# Side-chain requirements of a nanobody directed against CyaY

The face of a β-sheet poses an awkward chemical problem for a binder, which must cover exposed apolar side chains while accommodating the polar groups between them. The site considered here, on the iron-sulfur cluster assembly protein CyaY of *Actinobacillus pleuropneumoniae* serotype 5b, combined such a face with an adjoining loop. All structures and outcomes were computed by a predictive model rather than measured, and real binding may differ.

Target sequence: MNVAEFHQKVEQVWQQIEEKIDDEALSIDTEIHGAVCTLTFDDESQIIINKQEAMLELWLASKLGGFHFAFRDGEWVTAEGRSFWTHLEEAFARHGEQISF

Starting nanobody: EVQLVESGGGLVQAGGSLRLFCAASGFDIRFYTMAWLRQAPGKRREWVAYIDLFGKIKYADSVRDRFTISRDNAKNTVSLQMNSLKPEDTAIYFCAAAFGPVLDPEELESSIEHWGQGTQVTVSS

Co-folded model of the target and the binder:
Amino acid sequence: MNVAEFHQKVEQVWQQIEEKIDDEALSIDTEIHGAVCTLTFDDESQIIINKQEAMLELWLASKLGGFHFAFRDGEWVTAEGRSFWTHLEEAFARHGEQISF
Amino acid sequence: EVQLVESGGGLVQAGGSLRLFCAASGFDIRFYTMAWLRQAPGKRREWVAYIDLFGKIKYADSVRDRFTISRDNAKNTVSLQMNSLKPEDTAIYFCAAAFGPVLDPEELESSIEHWGQGTQVTVSS
């Protein structure tokens, strides 16, 4: 994967998150500035998704901790093979919102 | 280039105070748990204090009520106020950063992605 492809794949992640939040009419403030997507919940807690260009990785921080994802075989996965979307759904639940991507 | 640069270490009499500073560059500390760890001669490195991105603070039992960690996200800095210093506090103190919150203190060191070079604190009796 080159840098241009990395940014395209991450843009798809941003788009999917925004569309799903809108479709579910969730009360979540979504801010995307440069490399960082910040989701702010009603209790003011946050989920933070950061793209790390040098590593070609997505980094996810929430009340559940911090996780790093590489794009492998068409999926964003941890070194252990767990999906980014599974981690994100668990993070949403910990922050009080049910969602399925 | 990512850097953590500590300052404020030195020699102090027992019962005295020091304030350590850590300046971060090349990344935004806002999204990190910022921590102080220390290593005394001949001993394992141990965590001292950390403050996560949500403002949650933890202290090691040995320093509770004597040390205070704080962060200034606007200046990209972290500090450690050390009061009532004891000879046992003599160590190299390291500033460190881990992305996201650290849920288990025992996992702090393994979660650290960025380390400072350390600053010496020496407490004389």

Residues were numbered sequentially along each chain, not by an antibody scheme. In the starting model, binder F31 (CDR1) lay against target V36 and I48, and binder F54 (CDR2) against target S62 and K63. From CDR3, F99 covered target N50, W59, L60 and A61, P101 and L103 met the target loop, and E113 reached target W59 and H68. Each mutant was made from, and compared with, the best design so far, termed the parent sequence.

## 1. V102P

Binder V102, in CDR3, had no stable contact with CyaY. Upon V102P, the complex was predicted to form about as readily as before, and the parent sequence was kept. Proline made no contact either, while binder F54 gained target Q46 and binder E113 ceased to rest on target W59.

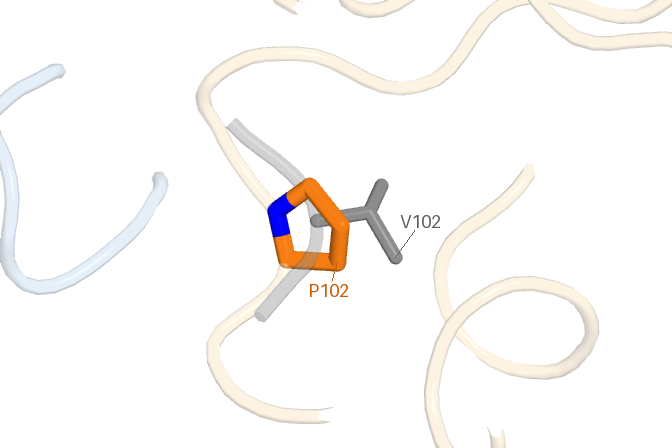
V102P is shown with the old side chain gray and the new one orange; target residues, blue in close-ups, were too distant to draw. Each close-up shows one of several predicted models, with close polar atoms joined by dashes; the discussion ignores those that don't recur across predictions.

## 2. L103G

Binder L103, in CDR3, rested against target L64. Once L103G was made, the binder was expected to grip CyaY more loosely than the parent sequence did. The mutant could not be placed reliably, suggesting that the leucine side chain had helped to seat CDR3 on the loop.

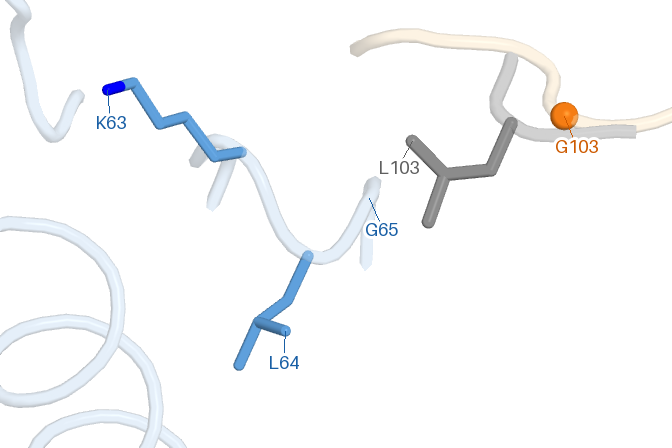
L103G is shown beside target K63, L64 and G65.

## 3. F54T+P101L+E113Q

Binder F54 touched target S62 and K63, binder P101 touched target G65, and binder E113 lay on target W59 while hydrogen-bonding to target H68. The mutant's affinity was estimated to be lower than that of the parent sequence. No dependable pose emerged, and with several interface residues changed together, none could be blamed individually.

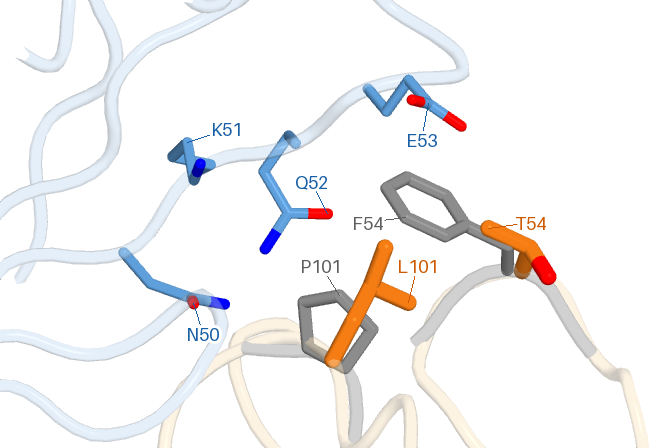
P101L and F54T are shown near target N50, K51, Q52 and E53, with the old binder laid onto the new pose.

## 4. L103K+E109L+E113D

Within CDR3, L103 contacted target L64, E109 had no persistent partner, and E113 engaged target W59 and H68. Predicted binding strength seemed level with that of the parent sequence, which was retained.

Binder K103 still lay against target L64 and hydrogen-bonded to its backbone, binder D113 preserved the glutamate's contacts, and binder L109 remained free. Binder Y32 gained target Q52 and W59, and binder F99 gained target I48, but binder P101 left target G65. Gains and losses may have cancelled.

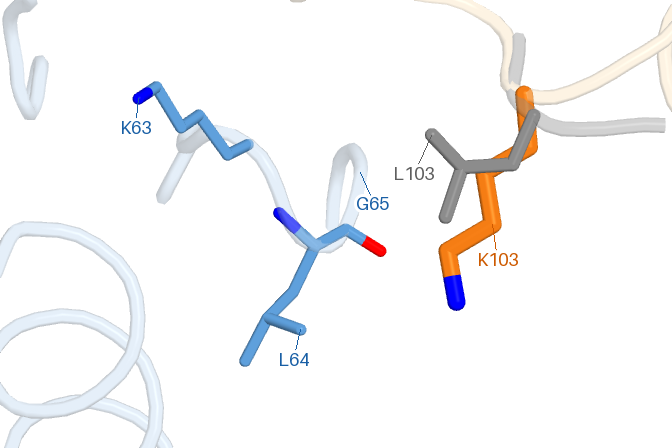
L103K is shown beside target K63, L64 and G65.

## 5. K56D

Binder K56, in CDR2, made no lasting target contact. Carrying K56D, the modelled complex appeared more stable, and this mutant became the parent sequence. Aspartate found no partner, and binder E113 no longer lay on target W59, so contacts did not explain the gain. A longer-range effect of the charge reversal was possible.

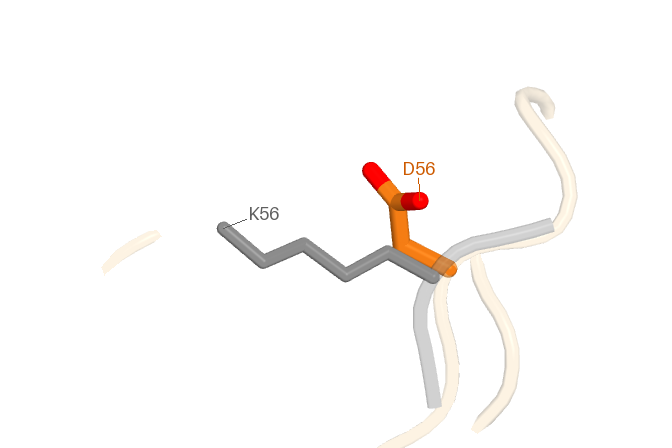
K56D is shown with no target residue near enough to draw.

## 6. S111K

Binder S111, in CDR3, lacked a regular target partner. Upon S111K, the complex was predicted to form slightly more readily, and the substitution was carried forward. The lysine made no consistent contact in this model, leaving the small gain unexplained.

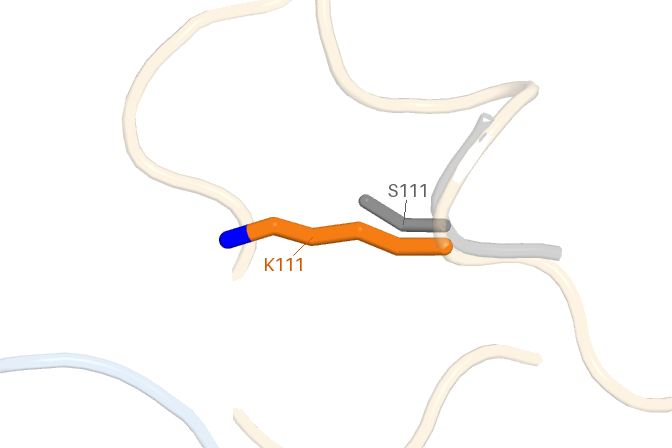
S111K is shown with no target residue in drawing range.

## 7. D28T+F54W+E109V

Binder F54 lay against target S62 and K63, whereas D28 (CDR1) and E109 (CDR3) had no stable contacts. Once D28T+F54W+E109V was made, the binder was expected to grip CyaY more tightly, and all three substitutions entered the parent sequence.

Binder W54 touched only target S62, and binder T28 and V109 remained unengaged. The larger ring may have suited the loop, or removing two carboxylates may have helped, but the contributions could not be separated.

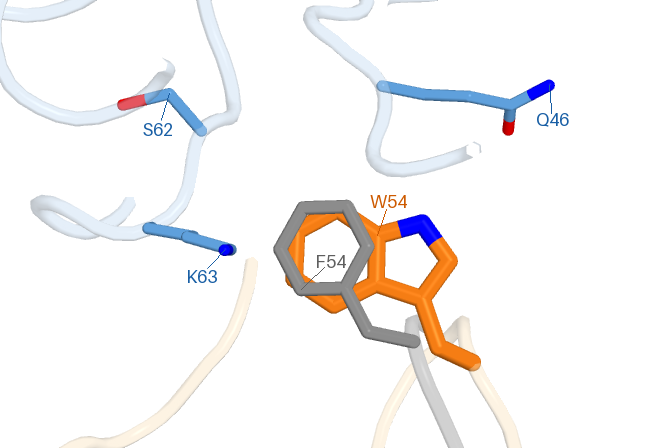
F54W is shown with target Q46, S62 and K63.

## 8. R30Q+L103G+E107D

Binder L103 now contacted target K63 and L64, while R30 (CDR1) and E107 (CDR3) held no persistent contacts. Affinity was estimated to be lower than that of the parent sequence. None of the new residues engaged CyaY. Loss of the leucine was the likeliest cause, since L103G alone had also been unfavorable.

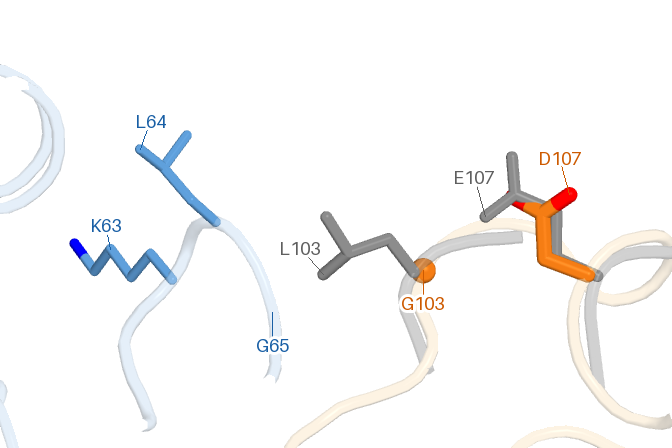
L103G and E107D are shown with target K63, L64 and G65.

## 9. K58E

Binder K58, in CDR2, had no lasting target contact. Computed binding strength for K58E seemed level with that of the parent sequence, so lysine was kept. Glutamate likewise made no contact, and comparison with K56D suggested that added negative charge was not helpful everywhere.

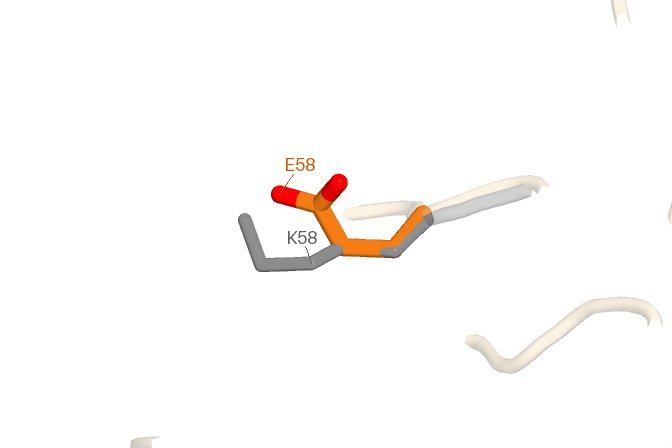
K58E is shown with no target residue close enough to include.

## 10. R30E

Binder R30, in CDR1, did not consistently touch CyaY. Carrying R30E, the predicted complex appeared more stable, and the mutant became the parent sequence. Glutamate acquired no partner, so the benefit was presumably indirect, perhaps electrostatic or conformational.

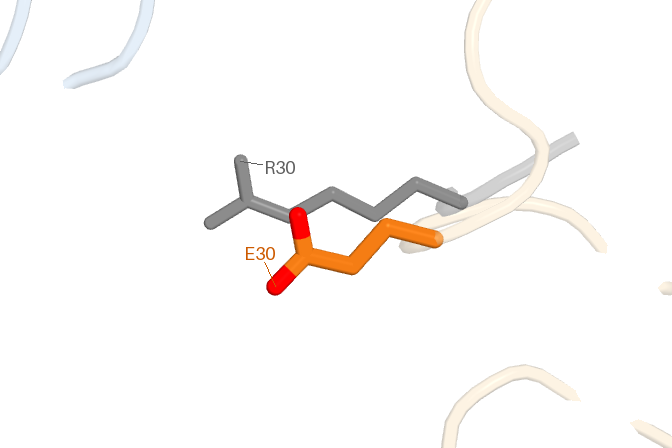
R30E is shown with no target residue within drawing distance.

## 11. I29F+E30Q+L103E

Binder I29 and E30, in CDR1, lacked stable contacts, while binder L103 rested on target L64. Upon I29F+E30Q+L103E, the complex was predicted to form far less readily than with the parent sequence.

None of the new side chains engaged CyaY, although binder T28, F31 and W54 gained contacts with target Q52, N50 and I48, respectively. A carboxylate was probably a poor replacement for leucine beside an apolar partner, but the CDR1 substitutions may have shared responsibility.

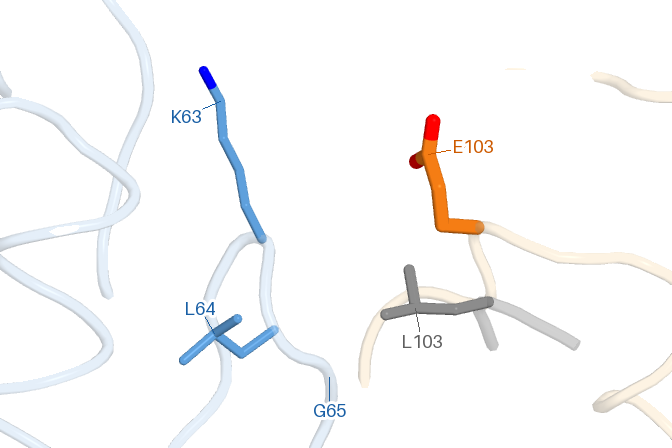
L103E is shown beside target K63, L64 and G65.

## 12. K111Y

In the current parent sequence, binder K111 hydrogen-bonded to the backbone of target G66. Once K111Y was made, the binder was expected to hold CyaY more loosely. Tyrosine made no stable contact, perhaps because its rigid ring could not position a donor as the flexible lysine had.

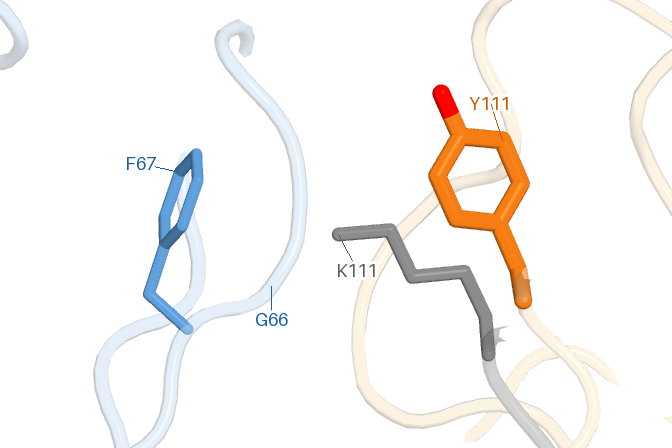
K111Y is shown with target G66 and F67.

## 13. L103K

Binder L103, which lay against target L64, was changed to lysine on its own. Affinity was estimated to be lower than that of the parent sequence. The lysine lost that contact and approached target R94, suggesting repulsion between like charges. In mutant 4, amid different binder residues, it had stayed on target L64, which may explain why it was tolerated there.

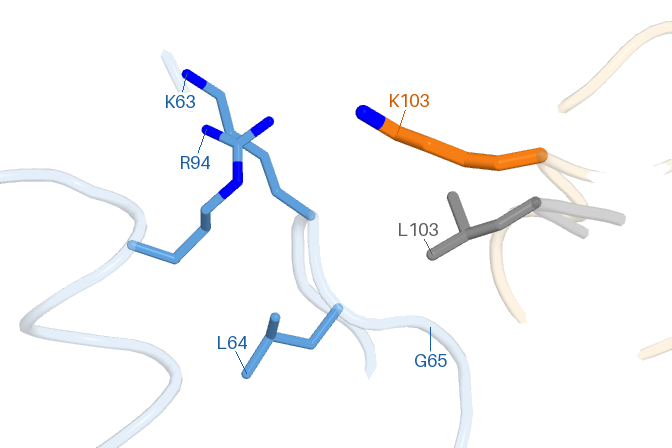
L103K is shown with target K63, L64, G65 and R94.

## 14. F31V

Binder F31, in CDR1, covered target V36 and I48 on the sheet. Modelled binding strength for F31V seemed lower than for the parent sequence. Valine reached the same residues, and binder W54 gained packing and a hydrogen bond with target Q46. The smaller side chain probably buried this apolar patch less completely.

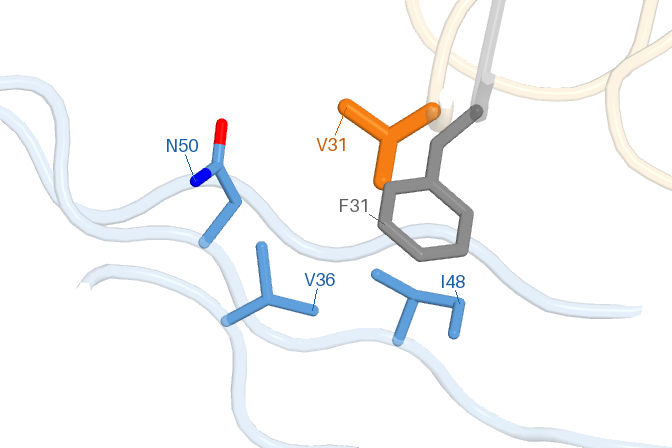
F31V is shown with target V36, I48 and N50.

## 15. K111N

Binder K111 donated a hydrogen bond to the backbone of target G66. Carrying K111N, the computed complex appeared less stable than that of the parent sequence. Asparagine made no lasting contact; although also a donor, it was probably too short to reach.

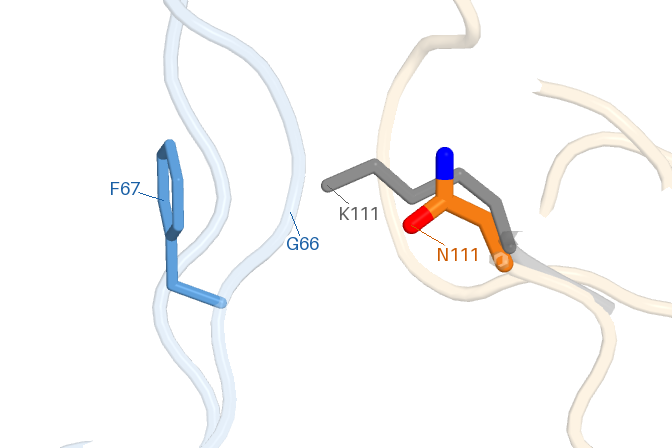
K111N is shown with target G66 and F67.

## The resulting design and the preferences of the site

The best design was mutant 10, which carried D28T+R30E+F54W+K56D+E109V+S111K. It was predicted to bind far better than the starting nanobody, with a confidently modelled interface.

Final sequence: EVQLVESGGGLVQAGGSLRLFCAASGFTIEFYTMAWLRQAPGKRREWVAYIDLWGDIKYADSVRDRFTISRDNAKNTVSLQMNSLKPEDTAIYFCAAAFGPVLDPEELVSKIEHWGQGTQVTVSS

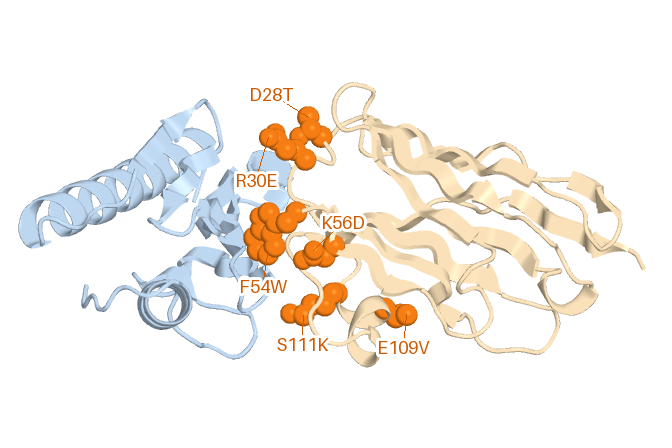
The final complex is shown with CyaY pale blue, the binder pale orange, and side chains differing from the start as orange spheres.

On the sheet, the predictions favored aromatic coverage, with phenylalanine preferred to valine at binder position 31 over target V36 and I48. Binder F99 covered target N50, W59, L60 and A61, and binder Y32 lay on target W59 and hydrogen-bonded to target Q52, although neither binder residue was varied. Binder E113 offered a carboxylate to target H68, a bond that aspartate also preserved.

Around the loop, the predictions favored leucine at binder position 103 against target L64, and a long, flexible donor, lysine, at binder position 111 for the backbone of target G66. Binder W54 and P101 completed this surface, but neither position was tested alone. Outside the direct contacts, acidic residues were favored at binder positions 30 and 56, with no evident benefit at 58. The predictions argued against glycine and, in most settings tested, charged residues at binder position 103, against tyrosine or asparagine at 111, and against the combination F54T+P101L+E113Q.